# Changing a minibinder against a STAS domain-containing protein

The target was a STAS domain-containing protein from *Oceanidesulfovibrio marinus*.

Target sequence: MDVESNDLPTRRVHWRGDLVGDASGQIAQILDEAAENGLCELVLDIAGVEMVDSRGLSQLIGLGLALQREGGRLTIANPKSEIAALLAEMRLDSQFEVQEP

Starting binder sequence: SKIWDKISARNLAILAGAALNALIELRKIAKIKDKKEAEKRRKKVLDEFAKEYNKVLGKEKDKEEAYKFLLEIYDFLNN

Predicted complex (target, then binder):
């Protein structure tokens, strides 16, 4: 049963650095903290991301899929326009909520 | 969903990210008109994903499981 819960607490986290290459360390830290604090909507603020490649963006989406499996969800907040366009090009904005500035 | 449910959240994030990157490349390759070039690139993408999959999970030469996982990610993203 898929239950959309309005009771999920919201956690807001800033992504540090750019989304290029191997992002697994920061993703693992985010997942470890989510496990400690329970099921949540994670709002990941990427306003500071200036450079992105497909590997970095794909790993971010992998984070969203892992959160979804655990009953949470990922919201990507404040993407610069080129990053938002990449998400739309990959049709990933239909899988995860994207909050533009 | 069988493989998807059996791996740690950490490994799921890593491998789902790798799978998505592979699927993006396969989508680009599907637009290539030259069938010989497309097949060569497709094979490289799939081989590289299978190697990463087995390395992350500590499994020996199991391309079948890697491809099954790739399909599970594809199905999830299209449903």
């Amino acid at each position: 049963m898929d239950v959309e819960s309005n009771d999920l607490p919201t956690r807001r986290v800033h992504w540090r650095g750019d989304l290029v290459g191997d992002a697994s360390g920061q993703i693992a830290q985010i997942l470890d903290e989510a496990a400690e604090n329970g099921l949540c909507e994670l709002v990941l603020d990427i306003a500071g991301v200036e450079m992105v490649d497909s590997r970095g963006l794909s790993q971010l989406i992998g984070l969203g899929l892992a959160l979804q499996r655990e009953g949470g969800r990922l919201t990507i907040a404040n993407p610069k326009s080129e990053i938002a366009a990449l998400l739309a090009e990959m049709r990933l904005d239909s899988q995860f909520e994207v909050q533009e500035p | 969903s069988k493989i998807w449910d059996k791996i740690s959240a950490r490994n799921l994030a890593i491998l789902a990210g790798a799978a998505l990157n592979a699927l993006i490349e396969l989508r680009k390759i599907a637009k290539i008109k030259d069938k010989k070039e497309a097949e060569k690139r497709r094979k490289k993408v799939l081989d590289e994903f299978a190697k990463e999959y087995n390395k992350v999970l500590g499994k020996e030469k199991d391309k079948e499981e890697a491809y099954k996982f790739l399909l599970e990610i594809y199905d999830f993203l299209n449903n």

All structures and effects on binding described here were predicted by computation, not measured.

## 1. D5E+G58E

In the D5E+G58E mutant, the predicted interaction with the target was greatly weakened. Binder Asp5, in helix 1, had only grazed target Arg69, and binder Gly58, in a loop, had made no consistent contact. The mutant could not be placed reliably on the target. Losing a flexible loop glycine may have strained the binder's fold, but neither change was tested alone. The starting design remained the incumbent.

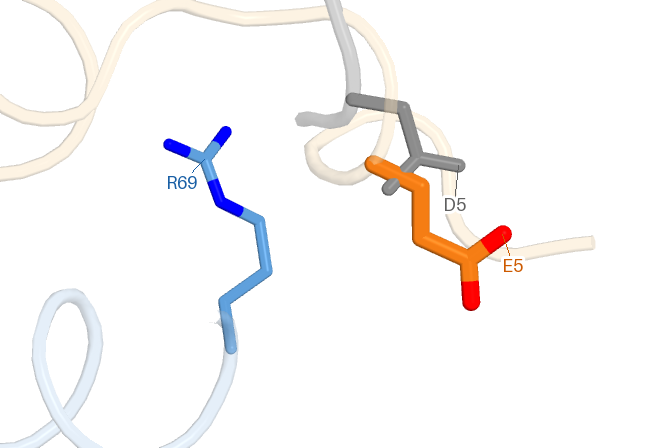
D5E beside target Arg69, with the old side chain in gray, the new one in orange and the target in blue. These views use one predicted model apiece and draw its polar contacts as dashes; the text counts only contacts that most of the models share.

## 2. W4L+N21T

With W4L+N21T, the modelled association seemed to deteriorate. In helix 1, binder Leu4 kept the backbone hydrogen bond that Trp4 had made to target Arg69, a bond that needs no particular side chain. In helix 2, Asn21 had hydrogen-bonded to target Ser54, whereas Thr21 bonded to Ser58. Either the missing tryptophan ring or the switch of partners could have been responsible, and both changes were dropped.

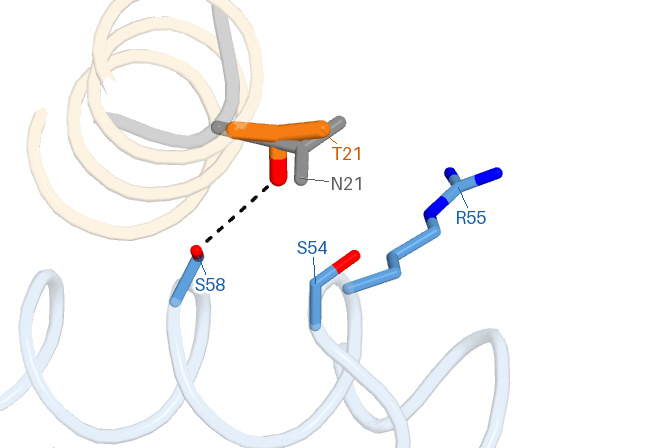
N21T with target Ser54, Arg55 and Ser58.

## 3. A13L+L20A

Once A13L+L20A was introduced into helix 2, the design became a weaker binder in the prediction. Binder Ala13 had lightly touched target Ile27, Leu31, Gly62, Leu63 and Ala66, and Leu13 pressed against most of that patch as well as Ala28. Binder Ala20 still met target Ser58 and Ile61, as Leu20 had. Closer contact at position 13 thus brought no net benefit in this pairing, and the incumbent stood.

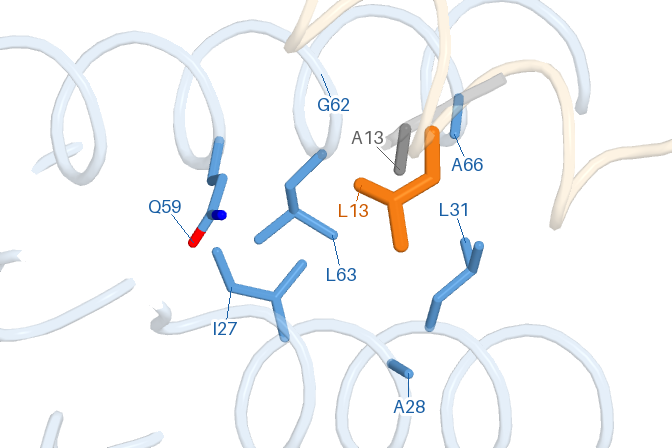
A13L among target Ile27, Ala28, Leu31, Gly62 and Leu63.

## 4. S8A

Given S8A, the binder was expected to bind the target far worse. Its loop residue Ser8 had only brushed target Arg69, yet the mutant had no dependable bound arrangement and was discarded. So faint a contact does not explain the loss. Serine hydroxyls often stabilize turns or cap helices, so this one may have helped shape the binder ahead of helix 2.

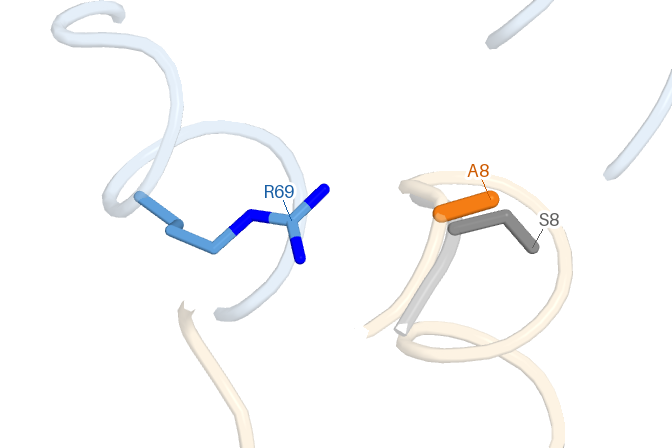
S8A next to target Arg69.

## 5. A9M

With A9M, predicted binding stayed about where it was. Binder Ala9, in helix 2, had skimmed target Leu31, Ala66, Arg69 and Glu70. The longer Met9 settled against Leu31, Ala66 and Glu70, while binder Asn21 gained a backbone hydrogen bond to target Ser58. The site apparently had room for a flexible side chain but offered little reward for it, and Ala9 was retained.

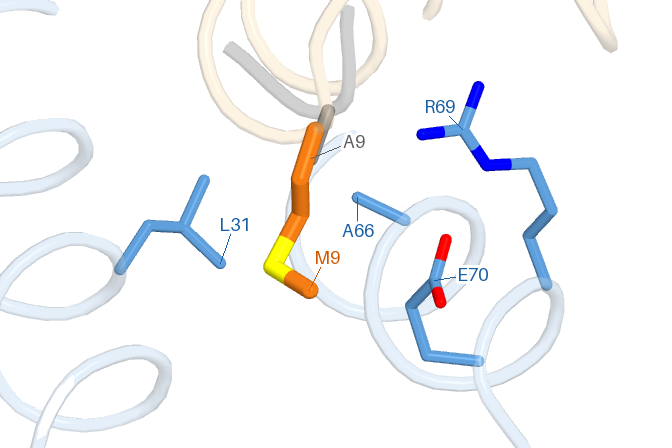
A9M with target Leu31, Ala66, Arg69 and Glu70.

## 6. A16M+L20M

In the A16M+L20M mutant, the computed interaction was severely weakened. Binder Ala16 had rested on target Leu65, and Leu20, one turn along helix 2, on target Ser58 and Ile61. With two methionines, no convincing complex emerged. Longer side chains on this face may have held the helix away from the target, although their separate effects were unknown. Neither was kept.

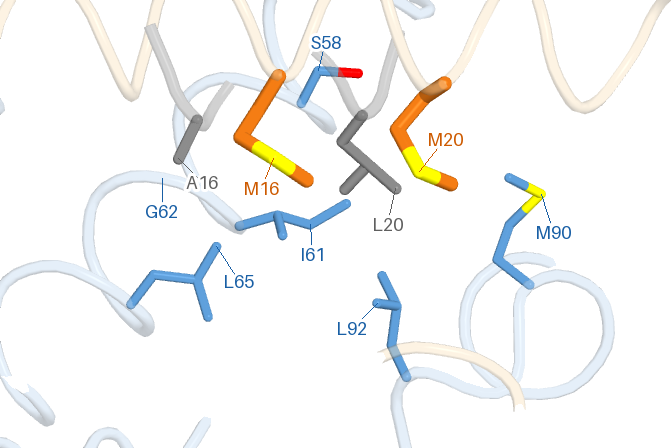
A16M+L20M facing target Ser58, Ile61, Gly62, Leu65, Met90 and Leu92.

## 7. L20E+R27A

With L20E+R27A, the predicted association appeared to deteriorate. In helix 2, binder Leu20 had lain against target Ser58 and Ile61, while Arg27 had just reached target Met90. The mutant's position on the target was uncertain. Burying a glutamate beside the nonpolar Ile61 would plausibly be costly, but removing the arginine may also have mattered. The starting design stayed the incumbent.

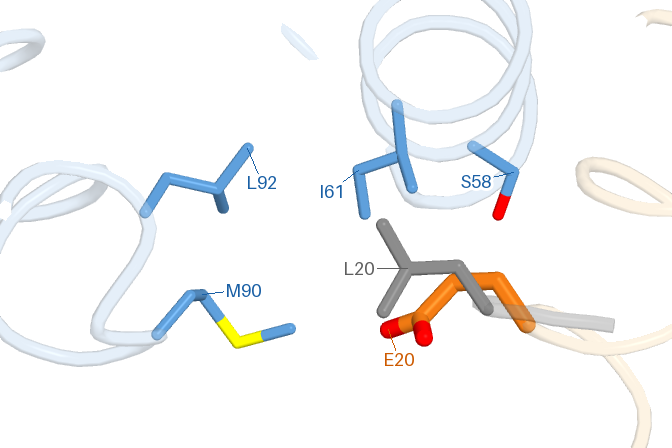
L20E near target Ser58, Ile61, Met90 and Leu92.

## 8. A13L

Once A13L was introduced alone, the design became a much weaker predicted binder and was set aside. The light contacts of binder Ala13 around target Gly62 and Leu63 gave way to an unresolved interface. A glycine lets a neighboring helix approach closely, so leucine was probably too bulky here. The milder loss in mutant 3 hinted that a smaller residue 20 had let helix 2 partly accommodate it.

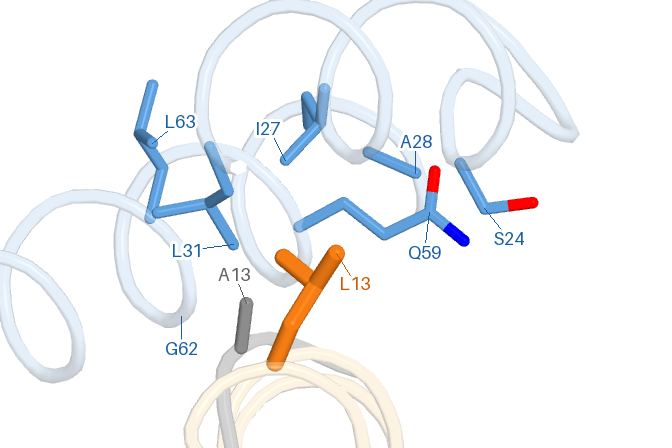
A13L with target Ser24, Ile27, Ala28, Leu31, Gln59, Gly62 and Leu63.

## 9. N21Y

Given N21Y, the binder was predicted to bind the target better. In helix 2, Asn21 had offered a hydrogen bond to target Ser54, whereas Tyr21 lay against both Ser54 and Arg55. An aromatic ring offers a broad surface to an arginine side chain, which may have been worth more than a hydrogen bond competing with water. This mutant became the incumbent.

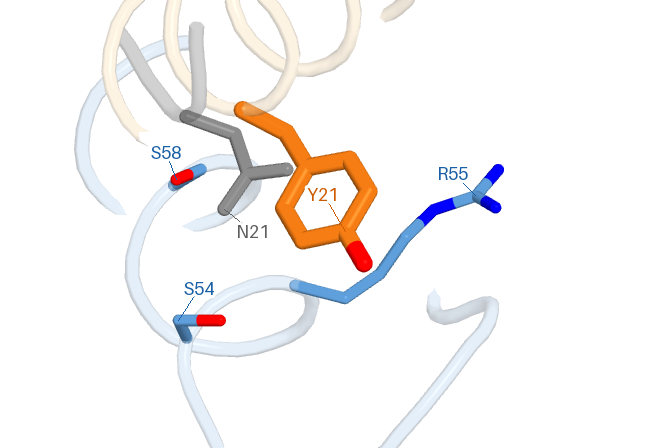
N21Y beside target Ser54, Arg55 and Ser58.

## 10. Y21T+F76L

With Y21T+F76L, predicted binding went down. Binder Thr21 only grazed target Ser54, Arg55 and Ser58, giving up the tyrosine's packing. In helix 4, Leu76 met target Leu65 as Phe76 had, and elsewhere binder Arg10 lost its salt bridge to target Asp32. The result fitted a useful role for the ring at position 21 without isolating it. Both aromatic residues stayed.

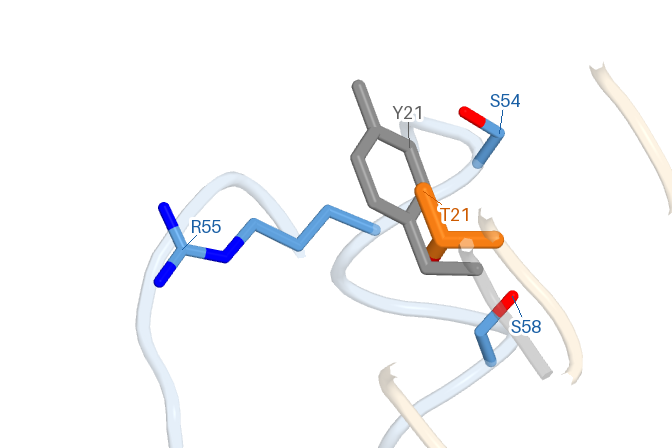
Y21T with target Ser54, Arg55 and Ser58.

## 11. I24M

In the I24M mutant, the modelled interaction was essentially preserved. In the incumbent, binder Ile24 of helix 2 made only glancing contact with target Ser58 and Met90, while Met24 packed against Ser54 and Met90. Either hydrophobic side chain seemed acceptable, perhaps because the cost of ordering a flexible methionine offset its reach. The change was not carried forward.

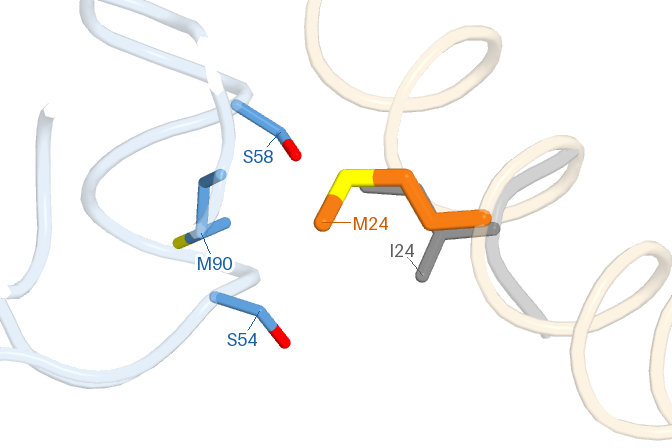
I24M near target Ser54, Ser58 and Met90.

## 12. L12N

With L12N, the computed association seemed to deteriorate sharply. Binder Leu12, in helix 2, had nestled against target Ala66 and Arg69, and the mutant had no trustworthy placement. Leucine can cover an alanine methyl group and the hydrocarbon stem of an arginine. Asparagine is similar in size but polar, which suggested that hydrophobic character mattered here. Leu12 was retained.

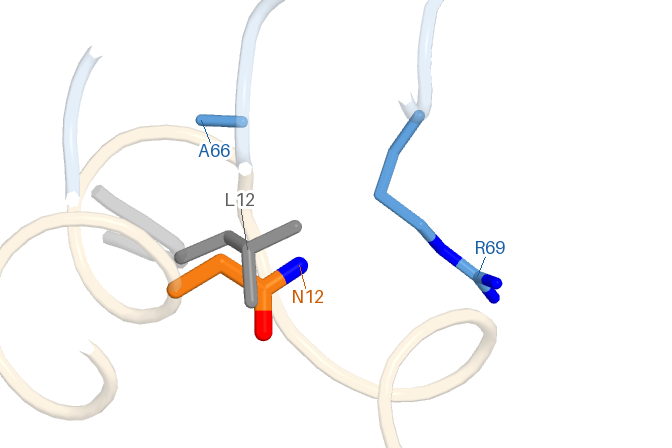
L12N beside target Ala66 and Arg69.

## 13. L20P

Once L20P was introduced, the design became a far weaker binder in the prediction. Binder Leu20 had leaned on target Ser58 and Ile61, but no reliable complex was found with proline. Proline lacks the backbone amide hydrogen that a helix uses for bonding, so it probably distorted helix 2 within the binding face. The incumbent was unchanged.

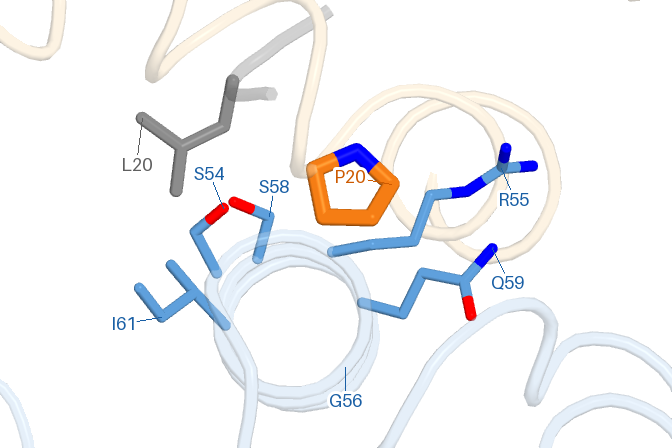
L20P, overlaid on the earlier design's pose, with target Ser54, Arg55, Ser58 and Ile61.

## 14. S8Y+A13M

Given S8Y+A13M, the binder was expected to bind much worse. Its loop residue Ser8 had lightly touched target Arg69, and Ala13 of helix 2 the patch around target Gly62. With both enlarged, the binding arrangement became uncertain. Each position had already responded badly to a single change, so either could have contributed, and the pair was dropped.

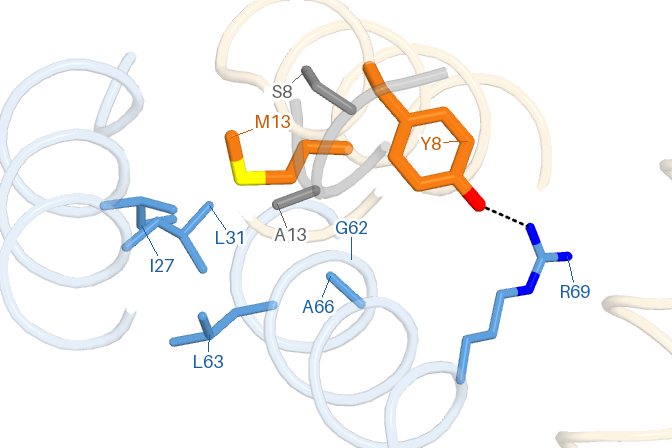
S8Y+A13M with target Ile27, Leu31, Gly62, Leu63, Ala66 and Arg69.

## 15. L20T

With L20T, predicted binding went up. Binder Thr20 kept the leucine's packing against target Ser58 and Ile61. Compact, and carrying both a hydroxyl and a methyl group, threonine may have suited this partly polar site and let the binder settle differently.

In helix 4, binder Phe76 gained contact with target Gln68, and Leu77 with target Gln95. The improvement came even though binder Ile14 lost its packing with target Ser24 and binder Arg27 approached the similarly charged target Arg91. The new incumbent carried L20T+N21Y.

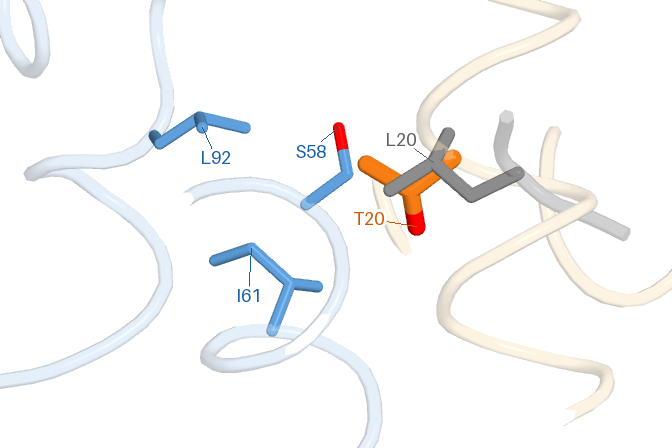
L20T with target Ser58, Ile61 and Leu92.

## 16. G17H

In the G17H mutant, the predicted interaction was greatly weakened. Binder Gly17, in helix 2, had skimmed target Ser58, Gln59 and Gly62. His17 packed against Arg55, Ser58 and Gln59 and hydrogen-bonded to Ser58, while binder Phe76 gained contacts with target Gln95 and Phe96.

However, binder Arg10 and Leu12 lost their packing with target Ala28 and Ala66, respectively, and binder Arg27 moved away from target Arg91. The histidine may have acted as a wedge, making local contacts while unseating the helix. Gly17 stayed.

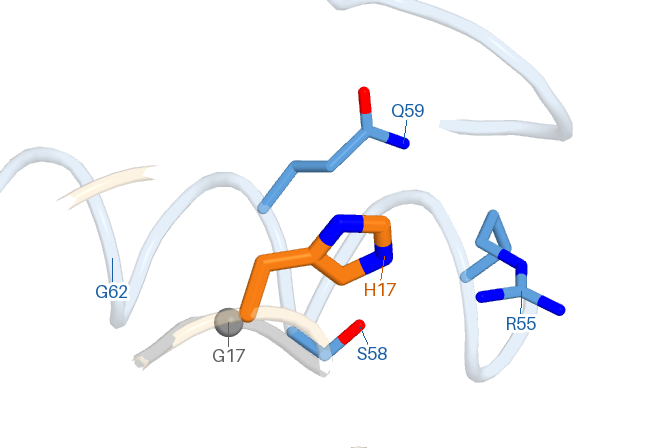
G17H among target Arg55, Ser58, Gln59 and Gly62.

## 17. T20L+Y21K

With T20L+Y21K, the modelled association appeared to deteriorate badly. Binder Thr20 had contacted target Ser58 and Ile61, and Tyr21 had covered Ser54 and Arg55 while making a backbone hydrogen bond to Ser58. The mutant could not be positioned with confidence and was discarded. Because Leu20 had supported a defined complex in earlier incumbents, lysine was the likelier cause, perhaps through loss of the ring and repulsion from target Arg55.

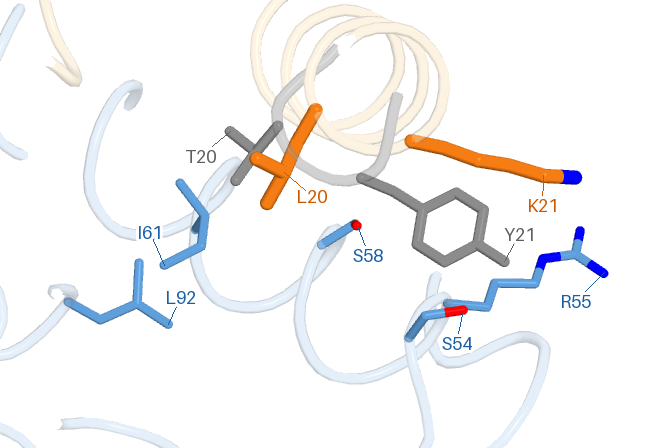
T20L+Y21K facing target Ser54, Arg55, Ser58, Ile61 and Leu92.

## 18. D5E+F76W

Once D5E+F76W was introduced, the design became a tighter predicted binder. In helix 1, binder Glu5 only brushed target Arg69, as Asp5 had. In helix 4, Trp76 kept the packing of Phe76 against target Leu65 but not against Gln68. The larger ring may have covered the leucine better, but the contacts did not explain the gain, and neither change could be credited alone. Both entered the incumbent. Tolerance of D5E here also pointed toward G58E as the problem in mutant 1.

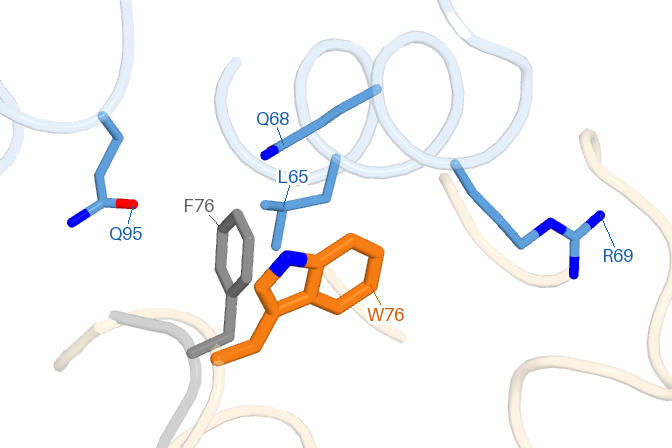
F76W with target Leu65, Gln68, Arg69 and Gln95.

## 19. I7Y

Given I7Y, the binder was expected to bind about as well as before. In the loop after helix 1, binder Tyr7 made the same backbone hydrogen bond to target Arg69 as Ile7. A contact through the main chain could explain why the side chain mattered little, and Ile7 was retained.

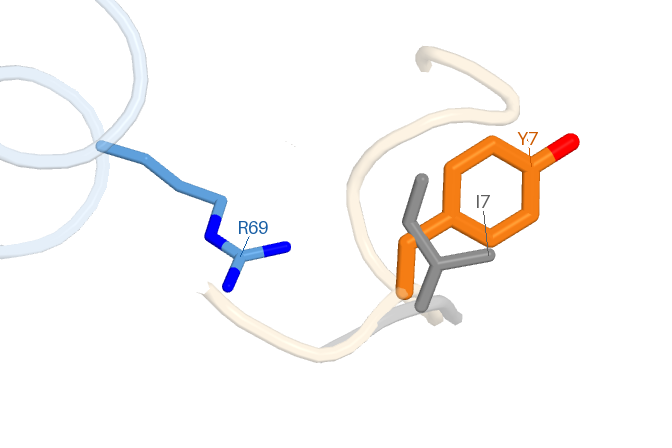
I7Y next to target Arg69.

## What this target wants from a binder

The best design overall was mutant 18, which carried D5E+L20T+N21Y+F76W. It had a confidently modelled interface and was predicted to bind far better than the starting design.

Final binder sequence: SKIWEKISARNLAILAGAATYALIELRKIAKIKDKKEAEKRRKKVLDEFAKEYNKVLGKEKDKEEAYKFLLEIYDWLNN

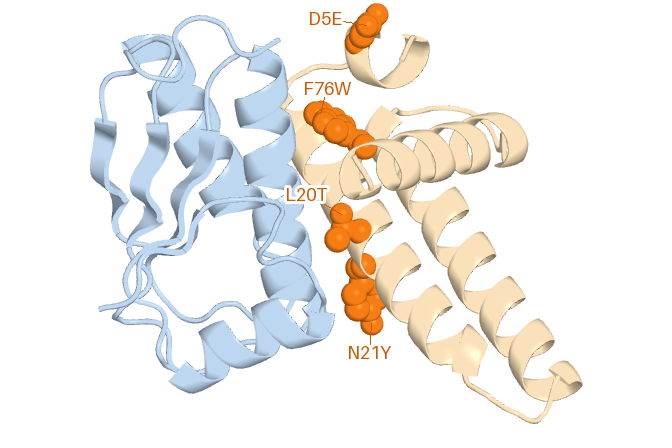
The whole final complex, with the target in pale blue, the binder in pale orange and the side chains that differ from the start as orange spheres.

The predictions favored a closely seated helix 2 carrying most of the interface. That meant a hydrophobic Leu12 against target Ala66 and Arg69, and small residues at binder positions 13, 17 and possibly 16. Further along, they favored a compact Thr20 against target Ser58 and Ile61, and an aromatic Tyr21 over target Ser54 and Arg55. Isoleucine and methionine served about equally at binder position 24, near target Met90.

Around this helix, the favored design held target Arg69 through backbone hydrogen bonds from binder Trp4 and Ile7, and kept Ser8 in the adjoining loop. Helix 4 placed Leu77 on target Gln95 and a large aromatic residue, Trp76, on target Leu65, although tryptophan was only assessed together with Glu5.

The predictions argued against bulk at binder positions 13 and 17, a polar residue at 12, proline at 20 and replacement of Ser8. Less directly, they also disfavored glutamate at 20 and lysine at 21. Added contacts alone were a poor guide, since several larger side chains touched more of the target while predicted binding stayed level or fell.